Shaping a nanobody interface against selenoprotein W

The target is selenoprotein W, a small mammalian protein with a thioredoxin-like fold. The site is mainly one face of a helix, together with a neighboring loop and the start of a second helix.

Target sequence: MALPVRVVYCRDLSPCFQYLQLKKKLEDEFPGRLDICGEGTPQATGFFEVMVAGKLIHSKKKGDGYVDTESKFLKLVAAIKAALAQG

The binder is a nanobody of 124 residues. Both chains are numbered sequentially as shown, without an antibody numbering scheme.

Starting nanobody sequence: QVQLVESGGGLVQAGDSLRLACAASGITDSGYVIGWFRQAPGKEREYIARIDMRDGRTYYADSVKGRYTISRDNAKNTAYLQMNSLKPEDTANYYCAAAVRLFSGPRDSDYLYWGQGTQVTVSS

In silico complex, binder last:
């Protein structure tokens, strides 16, 4: 059973490229293990929210920005590894 | 939607220079990297160079160091590959590709979007 990863982003600007690149990198890191779902909002809210198995791991609303540094990416990878180990 | 269009390929003589362009559309900020790759017939795709479109930092494969120069024009969202002292072994289909800055690198798997390619043929 693939682990759910949900990304909520604003559709109208750069978030689409950020989402699609993150998705590709996570799929490469965890081939066949993840069910990554993206949701674009109709408004230019600037959201970029990443949930792993229902738990909010990264939130641009709370000041995390995009997943644009290695440390942010590694935190997300660690959360995914932990969730995979639990299931 | 992101699109990359290569131009500037053609047939040239050994020793000539060519300048390729990679025009990017659908990207609204400079937080990305353009990479150049080439593929000769019957060979695997080979990394050439990349440029960070935000800060202009460049990286080159050893195989082209000293002969190729990568540059950018942010007003046009375009990266350029200047190829000097061309040799017949530079004959290939040349592709540009785009990645976000964090995930960029020398591997084709680092890049999400790809152009269709422009042919460069260097006759002896």
């Amino acid at each position: 059973m693939a682990l759910p990863v949900r990304v909520v982003y604003c559709r109208d600007l750069s978030p689409c490229f950020q989402y699609l690149q993150l998705k590709k990198k996570l799929e490469d890191e965890f081939p066949g293990r993840l069910d990554i779902c993206g949701e674009g909002t109709p408004q230019a809210t600037g959201f970029f929210e990443v949930m792993v198995a229902g738990k909010l791991i990264h939130s641009k609303k709370k000041g995390d920005g995009y997943v644009d540094t290695e440390s942010k990416f590694l935190k997300l990878v660690a959360a995914i590894k932990a969730a995979l180990a639990q299931g | 939607q992101v699109q990359l269009v290569e131009s500037g390929g053609g047939l040239v003589q050994a020793g000539d220079s060519l300048r390729l362009a990679c025009a990017a559309s659908g990207i609204t900020d400079s937080g990305y990297v353009i990479g150049w790759f080439r593929q000769a017939p019957g060979k695997e795709r080979e990394y050439i160079a990349r440029i960070d479109m935000r800060d202009g930092r460049t990286y080159y494969a050893d195989s082209v160091k000293g002969r190729y120069t990568i540059s950018r024009d942010n007003a046009k969202n375009t990266a350029y590959l200047q190829m000097n002292s061309l040799k017949p072994e530079d004959t290939a289909n040349y592709y540009c590709a785009a990645a976000v800055r964090l995930f960029s690198g020398p591997r084709d798997s680092d890049y999400l979007y790809w152009g269709q390619g422009t042919q460069v043929t260097v006759s002896s």

Every structure and outcome here comes from computational prediction, and none has been measured at the bench.

In the starting model, the nanobody's Ile27 and Tyr32 in CDR1 and Val100, Leu112 and Tyr113 in CDR3 gather around target Phe17, while its Thr28 hydrogen-bonds to target Ser14. The backbones of nanobody Val100 and Asp110 hydrogen-bond to target Gln21, and nanobody Leu102 and Phe103 reach toward the loop and second helix. Each design is made from the best design so far and compared with it.

1. Tyr32→Lys/Phe103→His ranks lower than the starting nanobody. Tyr32 in CDR1 lies against target Phe17, and Phe103 in CDR3 sits among target Gln21, Leu22, Lys25 and Phe73. The variant has no reliable placement, so its contacts cannot be read. Both substitutions bring more polar groups to largely nonpolar contacts, which plausibly costs packing, though their effects cannot be separated.

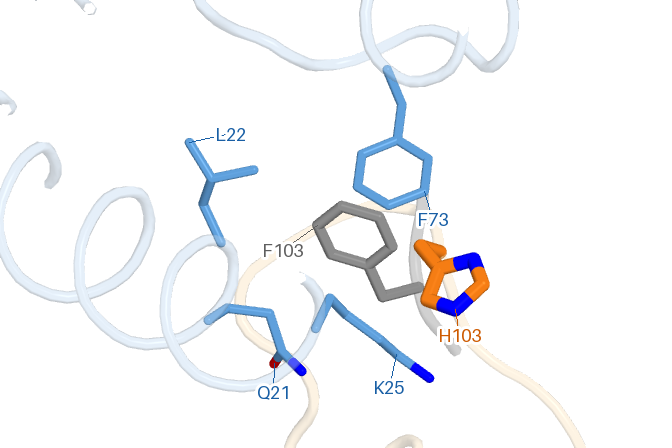
Phe103→His near target Gln21, Leu22, Lys25 and Phe73, with the variant laid onto the earlier pose, the old side chain gray, the new one orange and target residues blue. Throughout, dashed lines are the polar contacts of just the one model drawn; the discussion ignores those that don't recur across predictions.

2. Tyr32→Phe/Phe103→Leu is also disfavored by the calculation. The same two positions stay hydrophobic this time, one losing a hydroxyl and the other its ring, yet the model again finds no convincing arrangement. Hydrophobicity alone appears insufficient for at least one of them, and the starting sequence stands.

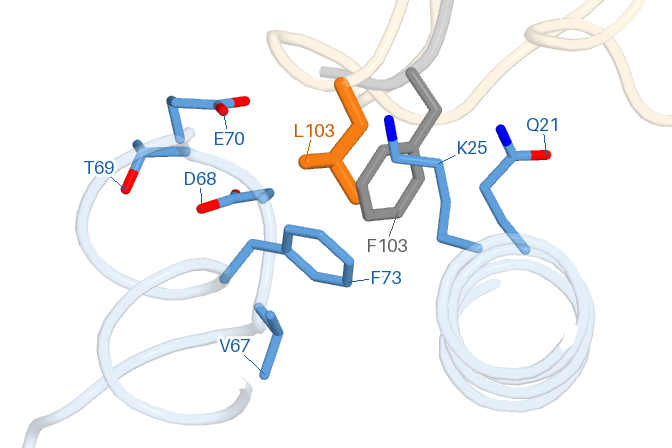
Phe103→Leu with target Gln21, Lys25, Val67, Asp68, Thr69, Glu70 and Phe73.

3. Leu112→Val is expected to enhance affinity and becomes the best design so far. The leucine, late in CDR3, touches target Phe17, Leu20, Gln21 and Lys24. Valine keeps only Leu20 and Gln21, while the neighboring nanobody Tyr113 gains contact with Leu20. A shorter hydrophobic side chain may let this stretch of the loop settle more comfortably against the helix, even though the residue itself touches less.

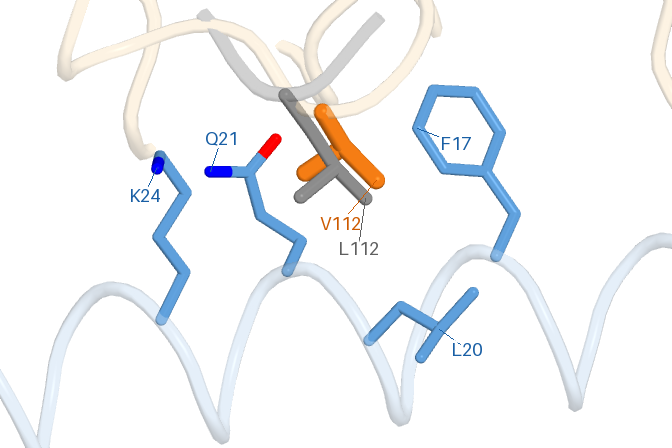
Leu112→Val with target Phe17, Leu20, Gln21 and Lys24.

4. Val100→Leu/Leu102→Tyr is expected to be a stronger binder, and both CDR3 substitutions are carried forward with Val112. Leu100 retains the valine's contacts with target Phe17 and Gln21, including the backbone hydrogen bond, and also reaches Gln18. Tyr102 extends the leucine's footprint on target Asp68 and Thr69 to Glu70 and Phe73. Elsewhere, nanobody Asp29 gains a hydrogen bond to Gln18, and Val112 meets Phe17 as Tyr32 draws away from it. Both larger side chains seem to fill available space, so neither can take sole credit.

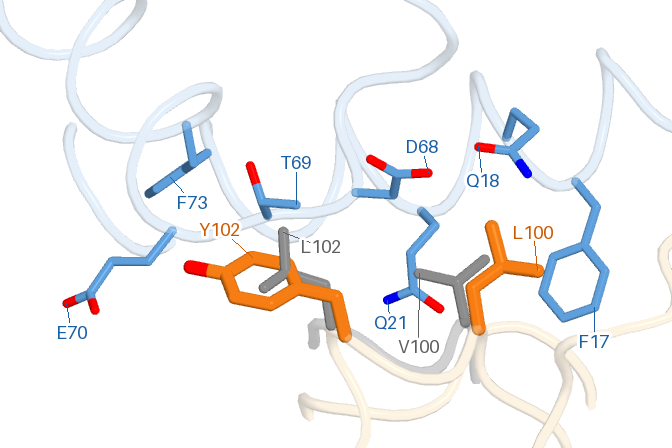
Val100→Leu and Leu102→Tyr with target Phe17, Gln18, Gln21, Asp68, Thr69, Glu70 and Phe73.

5. Tyr32→Arg/Tyr113→Lys is predicted to be severely damaging. Tyr32 by now only grazes target Phe17, whereas Tyr113, at the end of CDR3, rests on both Phe17 and Leu20. The variant cannot be placed with confidence. Replacing rings with flexible, charged chains probably suits this hydrophobic patch poorly, with position 113 having more contact to lose.

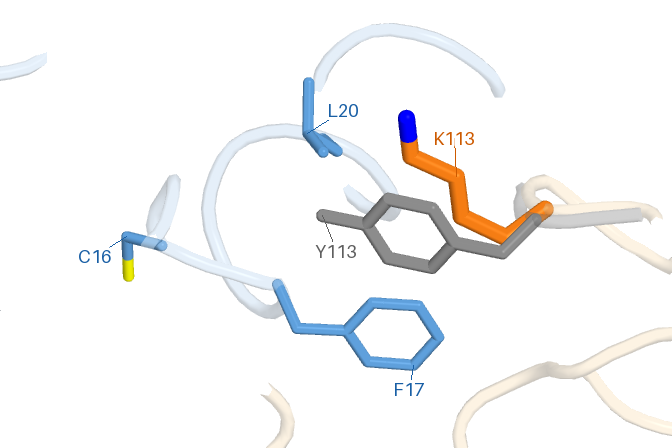
Tyr113→Lys with target Cys16, Phe17 and Leu20.

6. Leu100→Phe is expected to reduce affinity sharply. Leucine lies against target Phe17, Gln18 and Gln21, with its backbone hydrogen-bonded to Gln21, and with phenylalanine no dependable complex emerges. A rigid ring may simply be too bulky for this spot in the middle of the interface.

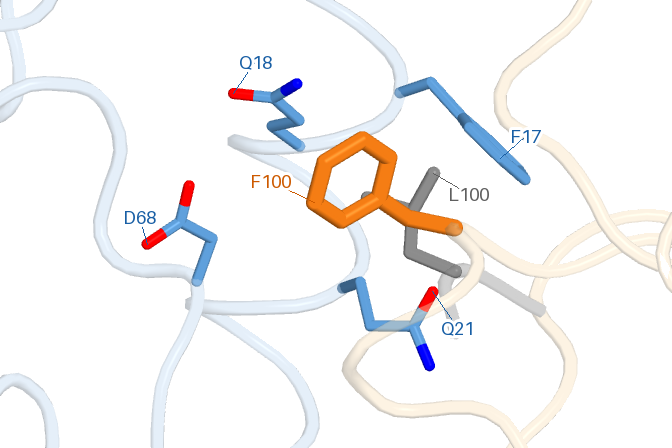
Leu100→Phe with target Phe17, Gln18, Gln21 and Asp68.

7. Ala98→Ile/Leu100→Thr ranks below the best design so far. At the base of CDR3, isoleucine turns a glancing contact with target Phe17 into real packing, and nanobody Tyr32 returns to that ring too. Thr100 keeps Phe17 and the backbone bond to Gln21 and adds another hydrogen bond to Gln21. However, it no longer reaches Gln18, and nanobody Asp29 loses its bond to that residue. The gains may not repay the loss around Gln18, although either substitution could be responsible.

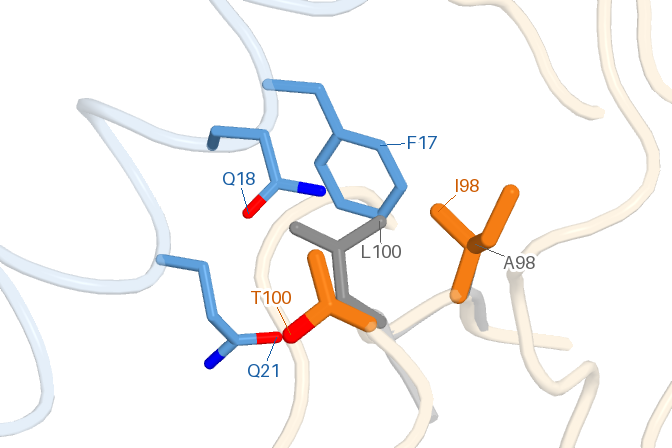
Ala98→Ile and Leu100→Thr with target Phe17, Gln18 and Gln21.

8. Leu100→Arg/Val112→Ser is expected to be a much weaker binder. The two original side chains both contact target Phe17 and Gln21, with Leu100 also covering Gln18 and Val112 covering Leu20. No trustworthy pose remains. A long charged residue and a small polar one would be poor replacements for this nonpolar packing.

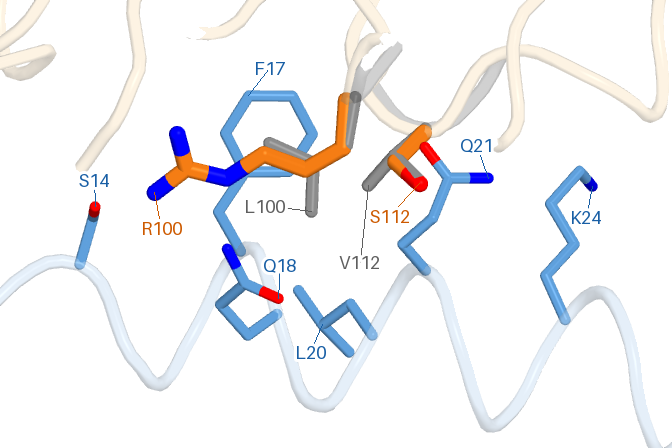
Leu100→Arg and Val112→Ser, laid onto the earlier pose, with target Ser14, Phe17, Gln18, Leu20, Gln21 and Lys24.

9. Phe103→Leu/Tyr113→Leu is strongly disfavored by the calculation. It removes the ring that meets target Gln21, Lys25 and Phe73 along with the ring that meets Phe17 and Leu20, and the binding mode becomes uncertain. Leucine preserves the hydrophobic character but lacks a broad, flat face, which may matter at either position.

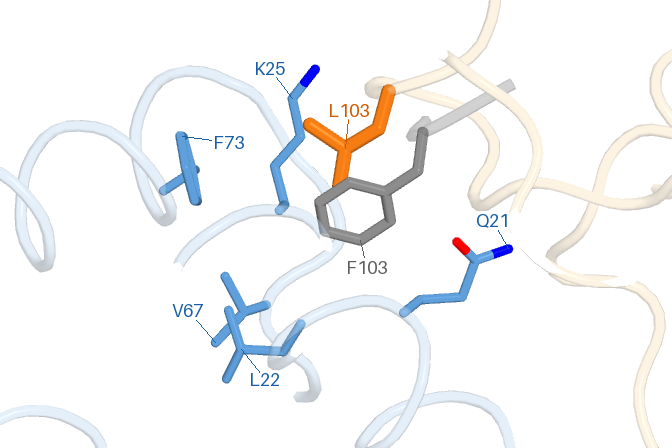
Phe103→Leu with target Gln21, Leu22, Lys25, Val67 and Phe73.

10. Asp52→Tyr is predicted to be damaging. This CDR2 position makes no persistent contact with the target as either residue, so the contacts do not explain the result. An indirect effect on the nanobody's own loops is possible.

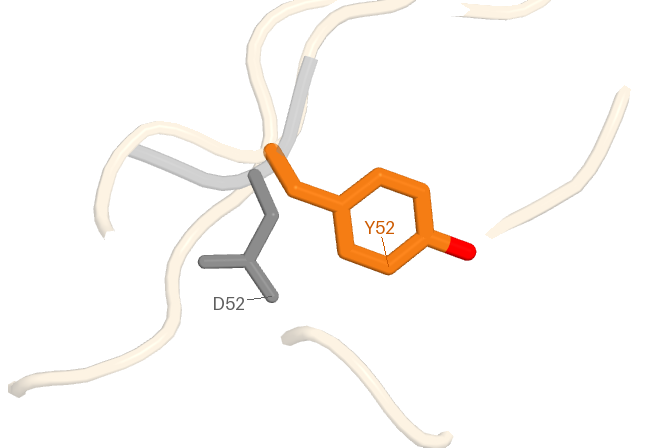
Asp52→Tyr, with no target residue close enough to be drawn.

11. Leu100→Ile is expected to reduce affinity. Isoleucine touches the same target residues, Phe17, Gln18 and Gln21, and keeps the backbone hydrogen bond, while nanobody Tyr32 regains Phe17. No lost contact accounts for the drop. Shape is a possible cause, since isoleucine branches next to the backbone and may fit less easily than leucine.

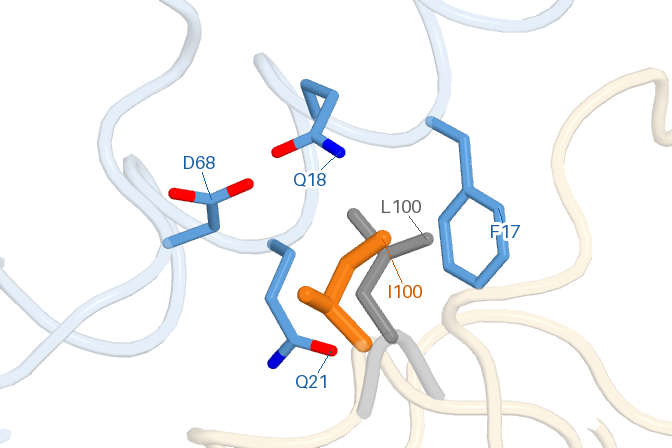
Leu100→Ile with target Phe17, Gln18, Gln21 and Asp68.

12. Tyr111→Ile/Tyr113→Val ranks far lower. In CDR3, Tyr111 only brushes target Lys24, while Tyr113 covers Phe17 and Leu20. The model cannot settle on a position for the variant. Valine is probably too short to replace the ring at 113, though losing Tyr111 might also alter the loop's shape.

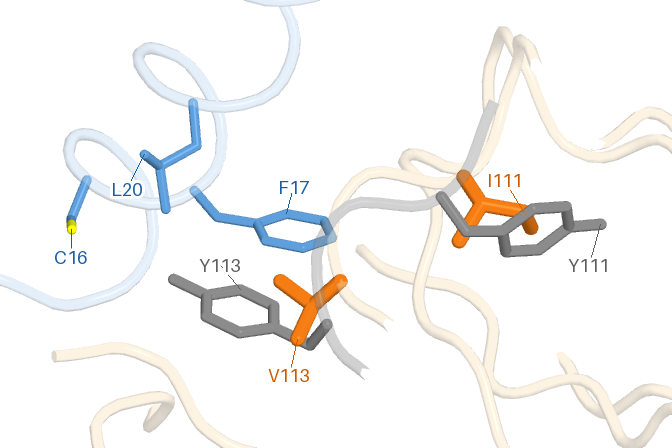
Tyr111→Ile and Tyr113→Val with target Cys16, Phe17 and Leu20.

13. Tyr113→Trp is expected to be a far weaker binder. Tryptophan still lies against target Phe17 and Leu20, just as tyrosine does, so the contacts alone give no reason for so large a fall. Being aromatic is evidently not enough, and the size of the ring or tyrosine's hydroxyl may be important.

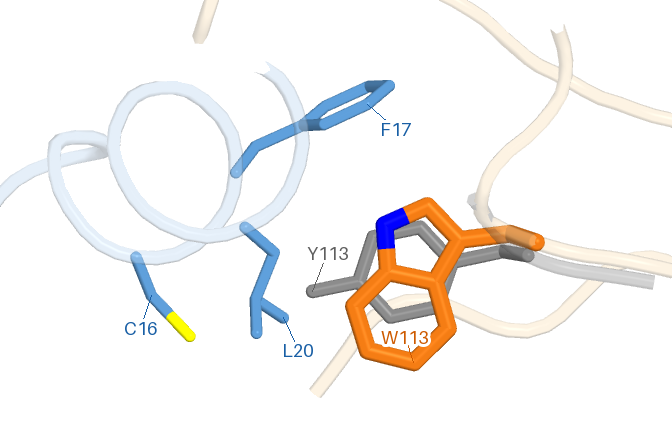
Tyr113→Trp with target Cys16, Phe17 and Leu20.

14. Leu100→Phe/Asp108→Arg is predicted to be highly damaging. Leucine's fit against target Phe17, Gln18 and Gln21 is given up, and a CDR3 aspartate at the edge of target Lys24 has its charge reversed. The resulting pose is unreliable. Arginine near a lysine could be repulsive, but Phe100 alone causes a large drop in design 6, so little can be concluded about position 108.

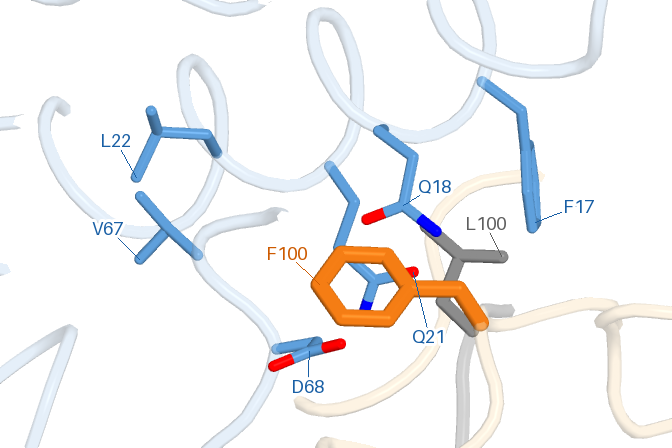
Leu100→Phe with target Phe17, Gln18, Gln21, Leu22, Val67 and Asp68.

15. Tyr113→Leu, now on its own, is strongly disfavored. Leucine holds on to target Phe17 but loses Leu20. Nanobody Tyr32 picks up Phe17 and Val112 picks up Lys24, while the backbone of Asp110 loses its hydrogen bond to target Gln21. This suggests that tyrosine helps position the whole end of CDR3, and the substitution could by itself account for design 9.

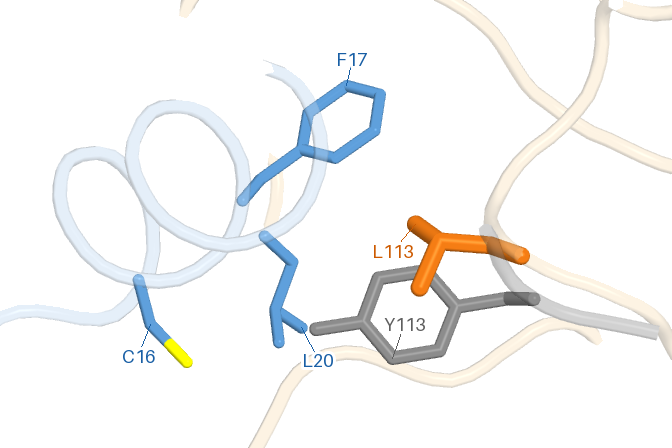
Tyr113→Leu with target Cys16, Phe17 and Leu20.

16. Asp29→Val is expected to be a weaker binder. The CDR1 aspartate hydrogen-bonds to target Gln18, whereas valine has no polar side-chain group and makes no lasting target contact. Nanobody Tyr32 and Ala98 both gain contact with Phe17, but this apparently does not make up for the polar link.

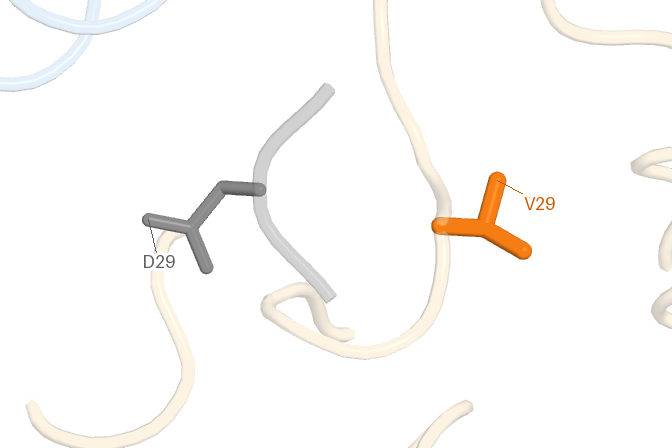
Asp29→Val, with the old binder laid onto the new pose and no target residue close enough to be drawn.

17. Ala98→Val/Ser109→Tyr is predicted to be advantageous, and both CDR3 substitutions join the best design so far. Val98 packs against target Phe17, which alanine scarcely reaches. Where serine only skims target Lys24, Tyr109 lies along Lys24 and Asp28 and makes hydrogen bonds with Lys24 involving both its own backbone and the lysine's. Nanobody Tyr102 also gains contact with Lys25 and a hydrogen bond to Glu70, although Tyr113 slips off Leu20. Tyrosine's flat ring and hydroxyl suit a surface of charged side chains, but the benefit cannot be divided between the two substitutions.

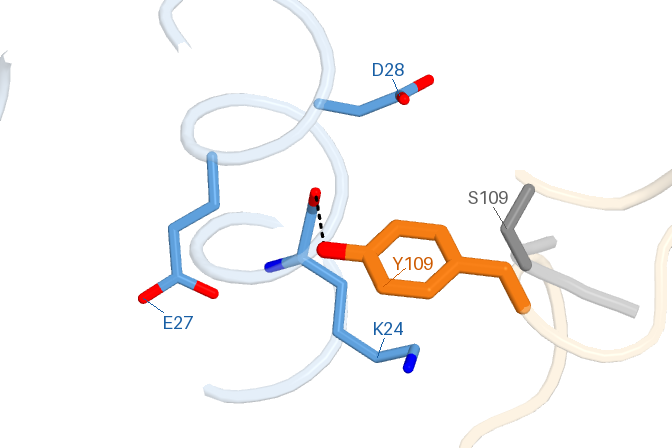
Ser109→Tyr with target Lys24, Glu27 and Asp28.

18. Asp29→Phe/Tyr109→Met ranks lower and is not kept. Asp29, by now hydrogen-bonded to target Ser14 as well as Gln18, gives way to a ring with no stable target contact, and nanobody Thr28 loses its own bond to Ser14. Met109 still touches target Asp28 but forfeits the packing and hydrogen bonds at Lys24. Nanobody Ile27 gains Leu13 and Tyr32 regains Phe17, yet this added nonpolar contact seems a poor exchange for polar links at both ends of the helix.

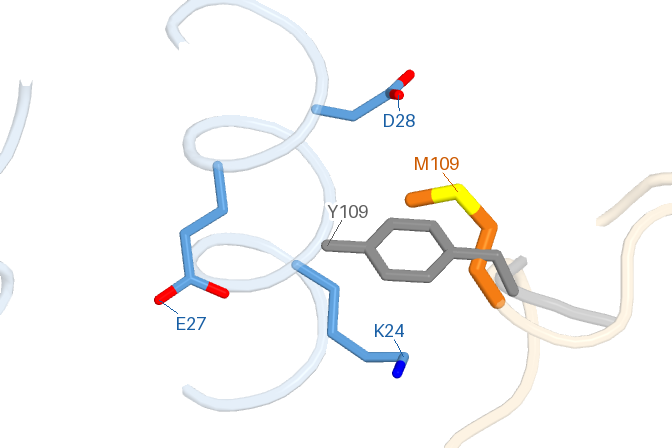
Tyr109→Met with target Lys24, Glu27 and Asp28.

The best design overall is design 17, carrying Ala98→Val/Val100→Leu/Leu102→Tyr/Ser109→Tyr/Leu112→Val, all in CDR3. It ranks far above the starting nanobody, and its interface is confidently predicted. Nanobody Arg107, which begins close to the like charge of target Lys25, forms a salt bridge with target Asp28 in this model.

Final nanobody sequence: QVQLVESGGGLVQAGDSLRLACAASGITDSGYVIGWFRQAPGKEREYIARIDMRDGRTYYADSVKGRYTISRDNAKNTAYLQMNSLKPEDTANYYCAVALRYFSGPRDYDYVYWGQGTQVTVSS

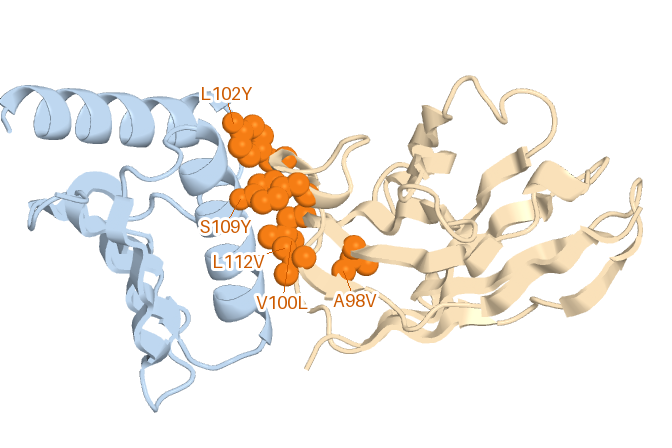
The whole final complex, with the target pale blue, the binder pale orange and the side chains that differ from the start shown as orange spheres.

For this target, the predictions favor closely fitted hydrophobic side chains around target Phe17, Leu20 and Gln21, supplied by the nanobody's Ile27, Val98, Leu100, Val112 and Tyr113. Size and shape matter here. Leucine is preferred to isoleucine or phenylalanine at 100, valine to leucine at 112, and tyrosine to tryptophan or leucine at 113. The backbones of nanobody residues 100 and 110 should stay within hydrogen-bonding reach of target Gln21.

Around that center, the predictions favor rings and hydrogen bonds. Nanobody Tyr102 spans target Lys25, Asp68 to Glu70 and Phe73, Phe103 covers Gln21, Leu22 and Lys25, and Tyr109 lies on Lys24 and Asp28, though the evidence for all three comes from paired substitutions. At the other end, nanobody Thr28 and Asp29 provide polar partners for target Ser14 and Gln18. The calculations argue against placing charge or excess bulk in the hydrophobic center, replacing Tyr113, making position 29 nonpolar, or assuming that a residue away from the target, such as Asp52, is free to change. Extra contact with Phe17 is no guarantee of improvement either, since nanobody Tyr32 regains it in several designs that rank lower.